Reading a minibinder interface on an archaeal zinc finger protein

The surface covered by this binder is a patch of β-strands and neighboring loops, where aromatic and aliphatic side chains mix with charged ones. It belongs to a YgiT-type zinc finger protein from Archaea, and the binder is a helical miniprotein of 86 residues. All structures and binding effects here are computed; none is a laboratory measurement.

Target sequence: MAMPILPSIGIETLKKGETEITFTVLHCAACAEETTREYKEGDIVFMVVDETCKKCGKALVVKQIYVDIIKKEKSKPSKEKKAKK

Starting binder: GRSVEDVIAEHERRYRGSAAAVHVRIFARVLRRFAGELSAETAREMMERYVEANADNPRDDARTRRVQERNIRRWIRRVIERRRRQ

This is the structural model for those sequences.
């Protein structure tokens, strides 16, 4: 049986000066606040994490995980999203 | 009742042409591998939660898809494990 030839043709090696960073978006169900941070080992969508909402103190839930390619001058999302109640 | 494939087809039809269609496609690719381990009802609930959570993320690139598929697989396994304990 042949292993599937990965259609990784769309995933080339990174260009020089680029880095791949995985981000985790955390969500507070009570306040609808969102915070984005770098992915941490063990993050799984919809998992409750031990980090808390800075507004209400309730535990946060992982909402999304995504990848961005960043030039090496920086590595973080440019701003947090703020949601209304 | 209904099958996992019926849930997938329903959501592919519902979200065709919208930004959410990519998330239906990503989730469906993973979900099919677990069709014998999830009820159609559970599969629907999970797909709708995933699509809603990612509605504001238009990313459809190979790197993000791989990370999302891996993470979806882990989530499905946790749900299956939790249901087996109940």
């Amino acid at each position: 049986m042949a292993m599937p030839i990965l259609p990784s043709i769309g995933i080339e090696t990174l260009k020089k000066g680029e880095t791949e960073i995985t981000f985790t978006v955390l969500h507070c169900a009570a306040c609808a606040e969102e915070t984005t941070r770098e992915y941490k080992e063990g993050d799984i969508v919809f998992m409750v994490v031990d980090e808390t909402c800075k507004k209400c103190g309730k535990a946060l839930v992982v909402k999304q995980i995504y990848v961005d390619i960043i030039k090496k001058e920086k590595s973080k999302p440019s701003k947090e999203k703020k949601a209304k109640k | 009742g209904r099958s996992v494939e019926d849930v997938i087809a329903e959501h592919e039809r519902r979200y065709r042409g919208s930004a959410a269609a990519v998330h239906v496609r990503i989730f469906a690719r993973v979900l099919r591998r677990f069709a014998g381990e999830l009820s159609a009802e559970t599969a629907r609930e999970m797909m709708e939660r995933y699509v809603e959570a990612n509605a504001d993320n238009p990313r459809d690139d190979a790197r993000t898809r791989r990370v999302q598929e891996r993470n979806i697989r882990r989530w499905i396994r946790r749900v299956i494990e939790r249901r087996r304990r109940q």

The binder meets the target through helix 3, helix 4 and the loop between them. Each candidate makes substitutions in the template, the best design so far, and is compared with it.

Problem: What does Asn54→Ala/Arg66→Met do to the starting binder?

Solution: Computed binding goes down. In helix 4, Met66 reaches target Ile11, where arginine had no steady partner. In helix 3, Ala54 still grazes target Gln64 but no longer Lys63, and binder Ala53 loses its backbone hydrogen bond to Gln64. That loss may outweigh the new hydrophobic contact.

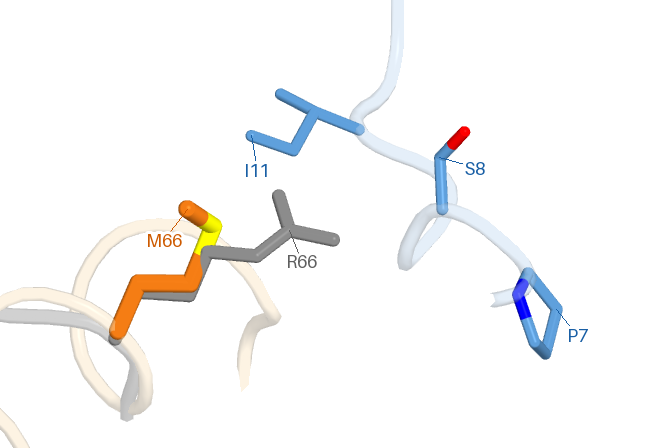
Arg66→Met near target Pro7, Ser8 and Ile11, with the old side chain gray, the new one orange and the target blue. In every panel, a dashed line is a polar contact in that particular model; some don't hold up in repeat predictions, and the text doesn't count them.

Problem: How does Arg49→Ile/Arg63→Gly fare?

Solution: The calculation strongly disfavors it and cannot place the binder reliably. In the template, helix 3's Arg49 rests against target Phe46. Helix 4's Arg63 forms a salt bridge with target Glu20, hydrogen-bonds to the Glu12 backbone and lies against Val67 and Ile69. Glycine has no side chain for this work and tends to weaken helices.

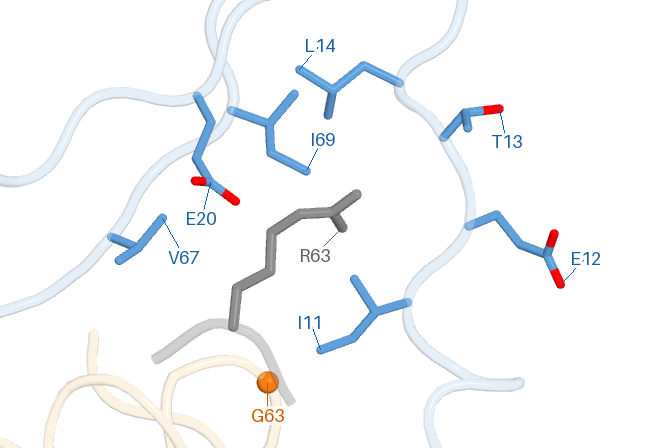
Arg63→Gly laid onto the template's pose, near target Glu12, Glu20, Val67 and Ile69.

Problem: What follows from Ala53→Ile/Arg59→Met/Arg63→Gln?

Solution: The modelled interface deteriorates sharply, leaving the binding mode uncertain. Neutral side chains at loop position 59 and at 63 cannot keep the salt bridges to target Asp68 and Glu20. Isoleucine also adds bulk where Ala53 meets target Phe46. Any of these could contribute.

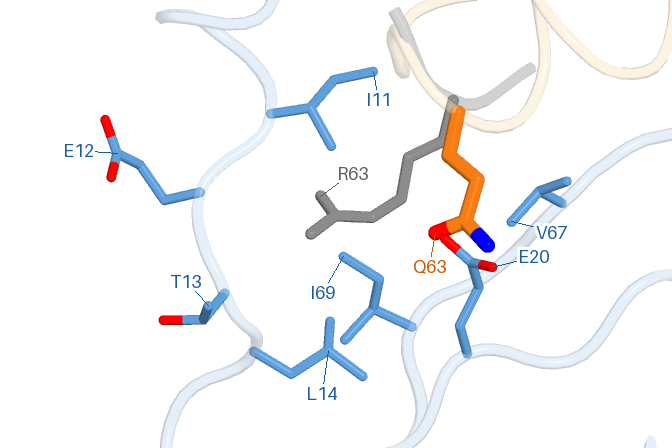
Arg63→Gln laid onto the template's pose, near target Glu12, Leu14, Glu20 and Val67.

Problem: What is the effect of Asn57→Gly/Arg66→Asp/Asn71→Asp?

Solution: It is predicted to be highly deleterious, and no dependable arrangement emerges. Binder Asn57 and Arg66 have little contact to lose, but Asn71 in helix 4 hydrogen-bonds to the backbone of target Asp43 and Val45. Aspartate lacks the amide's donor group and would put a charge beside target Ile44 and Ile65, a plausible cost.

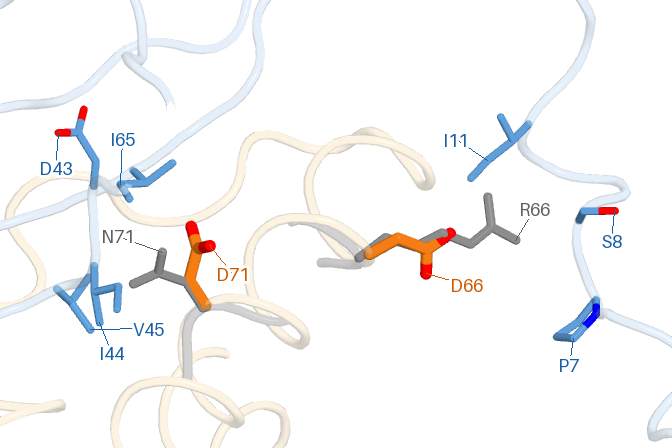
Asn71→Asp and Arg66→Asp laid onto the template's pose, with target Ile11, Asp43, Ile44, Val45 and Ile65.

Problem: Does His23→Ala/Glu45→Arg change the prediction?

Solution: Yes, computed binding falls, and the binder's placement becomes doubtful. Neither His23 in helix 2 nor Glu45 in helix 3 has a steady target partner, so the contacts do not explain this.

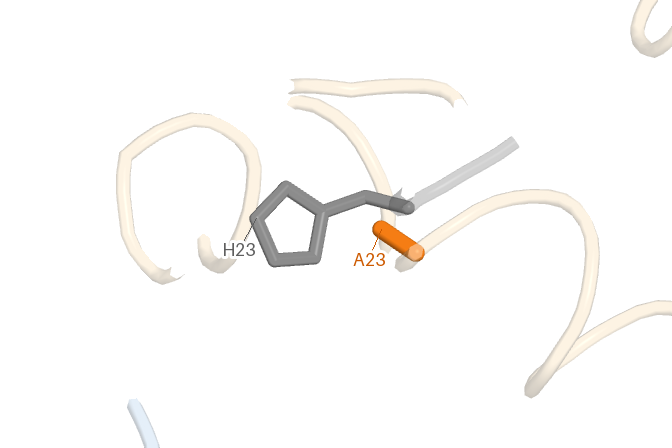
His23→Ala, with no target residue close enough to be drawn.

Problem: What happens with Thr64→Ile/Arg78→Gln, both in helix 4?

Solution: The pair is predicted to destabilize the complex greatly, with no trustworthy model resulting. Binder Thr64 sits against target Tyr66 and hydrogen-bonds to the Val67 backbone, while Arg78 only brushes target Ile44 and Met47. Isoleucine keeps threonine's branching but lacks its hydroxyl, which may be needed beside that strand.

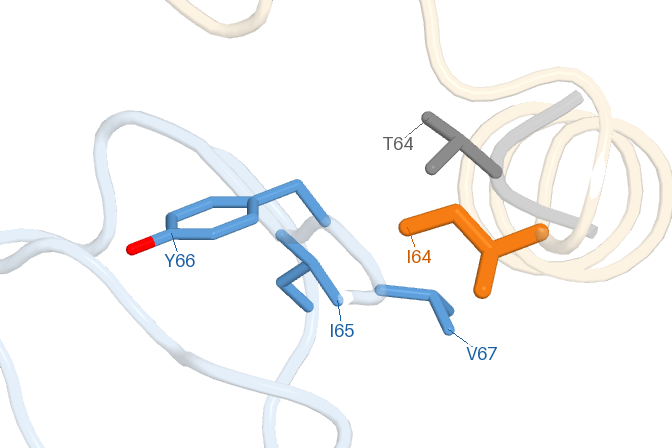
Thr64→Ile laid onto the template's pose, beside target Ile65, Tyr66 and Val67.

Problem: How does the complex respond to Ala53→Phe/Asp56→Gln?

Solution: Computed binding drops steeply, and the docking is unresolved. Loop residue Asp56 lies near the like charge of target Glu34, but it pairs with Lys63 and hydrogen-bonds to Gln64. Glutamine would remove both the repulsion and the salt bridge, while a ring at binder position 53 may crowd target Phe46.

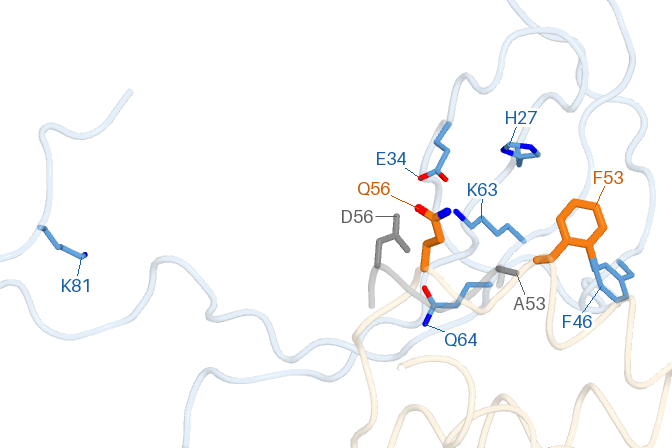
Ala53→Phe and Asp56→Gln near target Glu34, Phe46, Lys63 and Gln64.

Problem: Where does Arg63→Leu/Trp75→Tyr lead?

Solution: It is favored by the calculation and becomes the template. Leu63 gives up arginine's polar bonds but stays against target Glu20, Val67 and Ile69, suggesting that nonpolar contact counts for much here. Tyr75, in helix 4, covers target Val45 and Phe46 as tryptophan did.

Binder Arg59 and Asn71 gain hydrogen bonds to the backbone of target Val67 and Ile65, respectively. Against that, Asn71 leaves target Asp43 and Ile44, and binder Asp56 loses its salt bridge. Neither substitution can be credited alone.

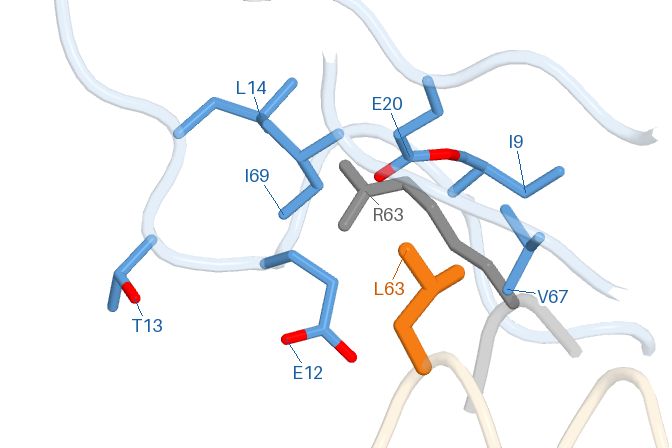
Arg63→Leu among target Leu14, Glu20, Val67 and Ile69.

Problem: What does Arg49→His/Asn57→Asp/Leu63→Met do to this template?

Solution: The calculation disfavors it heavily and finds no convincing fit. The substitutions affect binder Arg49's contact with target Phe46, Asn57's hydrogen bond to target Gln64, and Leu63's nonpolar seat. Methionine is hydrophobic too, so that property alone does not rescue the combination.

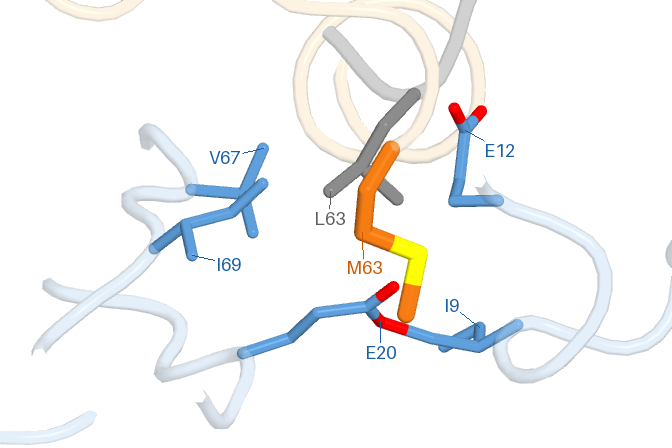
Leu63→Met laid onto the template's pose, near target Glu20, Val67 and Ile69.

Problem: What comes of Arg49→Tyr/Tyr50→Trp/Arg77→Tyr?

Solution: The change is predicted to be severely deleterious, with the binder's position left in doubt. Binder Arg49 and Tyr50 both touch target Phe46, and Tyr50 also reaches Val45; Arg77 has no steady partner. Two bulky replacements side by side in helix 3 may overfill the space.

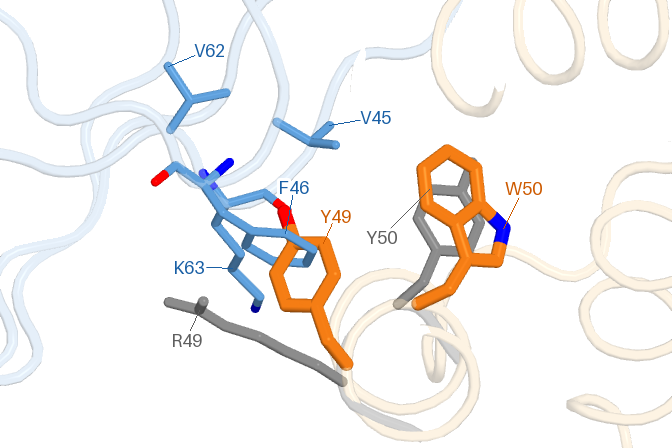
Arg49→Tyr and Tyr50→Trp laid onto the template's pose, beside target Val45 and Phe46.

Problem: How does Val22→Thr/Tyr75→Trp compare?

Solution: The modelled interface deteriorates. Either ring at binder position 75 covers target Val45 and Phe46, and position 22 in helix 2 stays clear of the target. Binder Asp56 moves near the like charge of target Glu34, but the contacts offer no firm explanation.

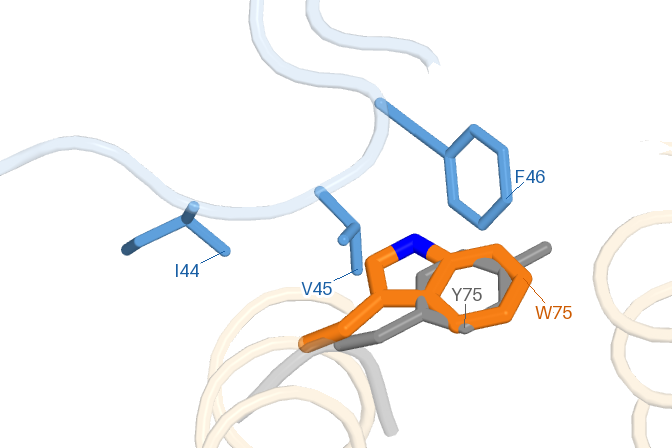
Tyr75→Trp beside target Ile44, Val45 and Phe46.

Problem: What is the result of Thr42→Val/Arg59→Lys/Leu63→Arg?

Solution: Computed binding goes up, and all three substitutions enter the template. Arg63 recovers the salt bridge to target Glu20 and touches Leu14 and Val67, though not Ile69. Lys59 merely skims target Tyr66 and Val67, giving up arginine's Asp68 salt bridge and backbone hydrogen bond. Position 42 in helix 3 makes no steady contact either way.

Binder Asp56 pairs with target Lys63 again, despite nearby Glu34, and binder Thr64 settles against target Tyr66, while Asn71 loses its bond to target Ile65. The restored charge pairs may outweigh the losses.

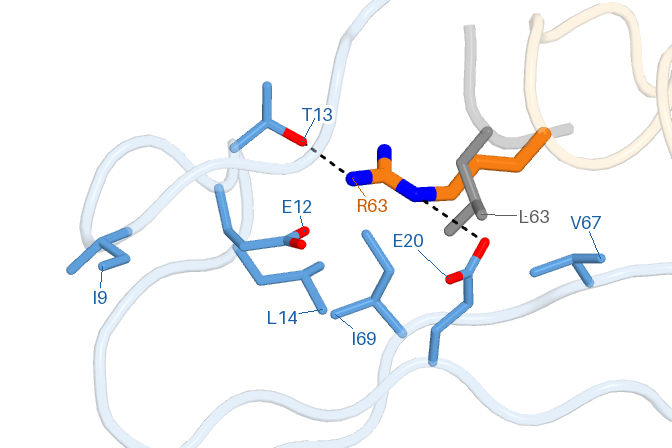
Leu63→Arg among target Leu14, Glu20, Val67 and Ile69.

Problem: What does Arg49→Asp/Ala53→Leu/Arg74→Tyr bring?

Solution: The calculation disfavors it by a wide margin. Asp49 still meets target Phe46. Leu53 adds target His27 and Lys63 to its Phe46 contact, and its backbone hydrogen bond shifts from Gln64 to Lys63. In helix 4, Tyr74 keeps target Ile44 but loses arginine's hydrogen bond to Tyr39.

Other contacts form, yet binder Asp56, Tyr75 and Arg78 part from target Gln64, Val45 and Met47, respectively. The larger residue at 53 may be pushing the binder out of register.

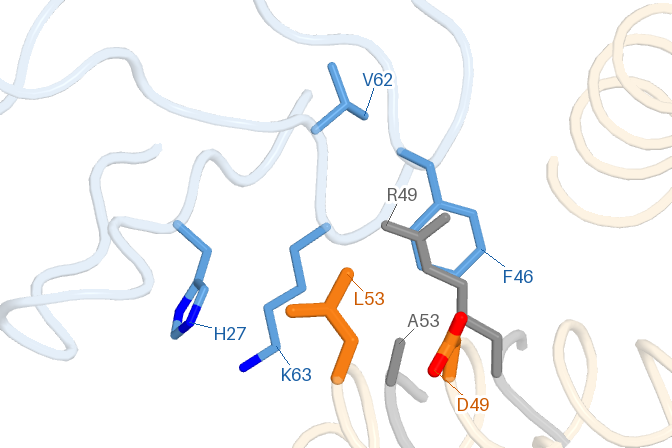
Ala53→Leu and Arg49→Asp near target His27, Phe46, Val62 and Lys63.

Problem: What about Arg49→Met/Arg63→Thr/Thr64→Pro?

Solution: Computed binding falls a long way, and no reliable complex is found. Besides altering binder Arg49's contact with target Phe46, this removes the charge facing target Glu20 and the threonine that bonds to target Val67. Proline has no hydroxyl or backbone NH and may also distort helix 4.

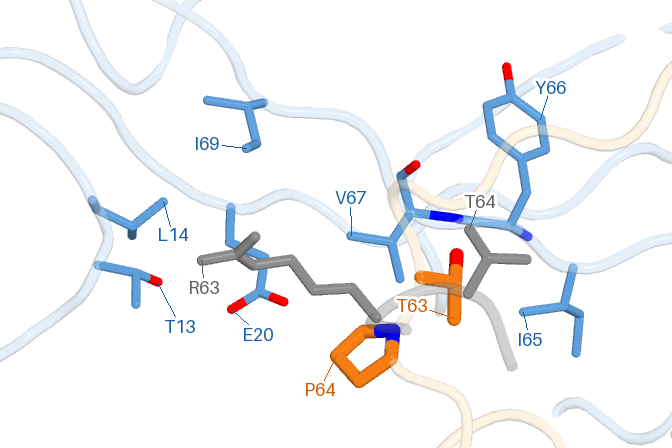
Arg63→Thr and Thr64→Pro laid onto the template's pose, near target Glu20, Tyr66 and Val67.

Problem: How does Ala19→Arg/Tyr75→Trp turn out?

Solution: It is predicted to stabilize the complex, and both substitutions carry forward. Trp75 spans target Ile44 as well as Val45 and Phe46, while position 19 in helix 2 remains without a steady partner. Binder Lys59 gains a salt bridge to target Asp68, and Asn57 trades its hydrogen bond to target Gln64 for close contact. Tyr75→Trp also appeared in a disfavored candidate, so its value may depend on context or on the accompanying substitution.

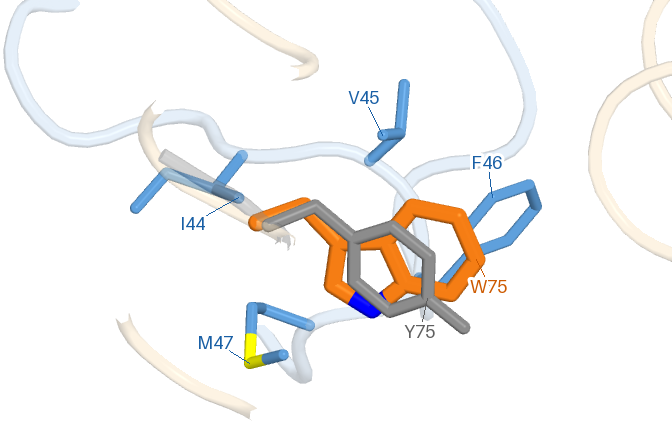
Tyr75→Trp beside target Ile44, Val45, Phe46 and Met47.

Problem: What does Glu41→Arg/Asn57→Val do?

Solution: The modelled interface deteriorates badly. Val57 lies against target Gln64 and Tyr66, but asparagine's hydrogen bond to the Ile65 backbone is gone. Binder Tyr50 leaves target Phe46 and Asp56 loses its salt bridge, though Asn71 gains contact with target Val45. Binder position 41 in helix 3 has no steady contact before or after, so a disturbed loop is the likelier cause.

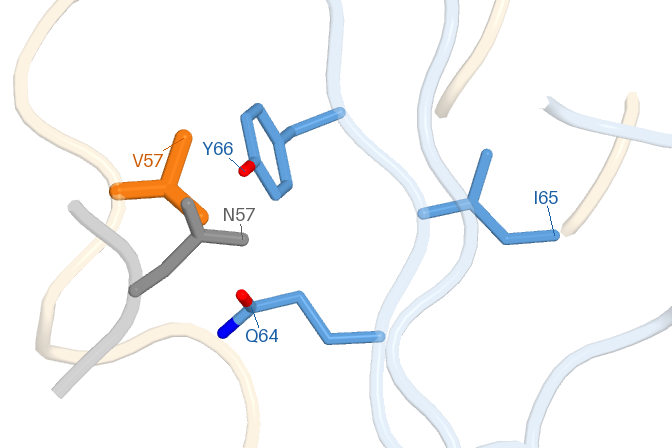
Asn57→Val beside target Gln64, Ile65 and Tyr66.

The best design overall is the template reached with Ala19→Arg/Tyr75→Trp. Its interface is confidently modelled and its computed binding is far better than the start's, although the net change is just Ala19→Arg/Thr42→Val/Arg59→Lys. Only Lys59 among these touches the target, so direct contacts may not tell the whole story.

Final binder: GRSVEDVIAEHERRYRGSRAAVHVRIFARVLRRFAGELSAEVAREMMERYVEANADNPKDDARTRRVQERNIRRWIRRVIERRRRQ

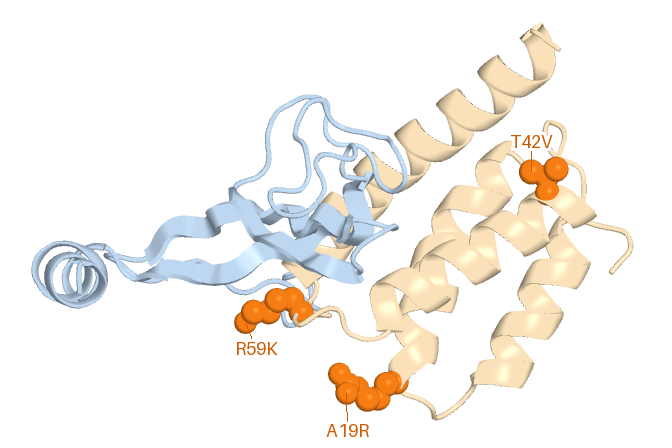
The final complex, target pale blue and binder pale orange, with side chains that differ from the start as orange spheres.

What do the predictions favor on this target? Its Ile44, Val45 and Phe46 patch suits an aromatic ring at binder position 75, either tryptophan or tyrosine, with Arg49, Tyr50 and a small Ala53 around Phe46. Its exposed backbone suits compact polar side chains, namely binder Asn57, Thr64 and Asn71. Binder position 63 takes arginine or leucine against target Val67, with arginine also pairing with Glu20. Binder Asp56, a basic residue at 59 and Arg74 complement target Lys63, Asp68 and Glu41, respectively.

The predictions argue against adding bulk around target Phe46, replacing the binder's backbone-bonding polar residues, or putting glycine or proline at binder positions 63 and 64. Since every candidate combines substitutions, these remain inferred preferences.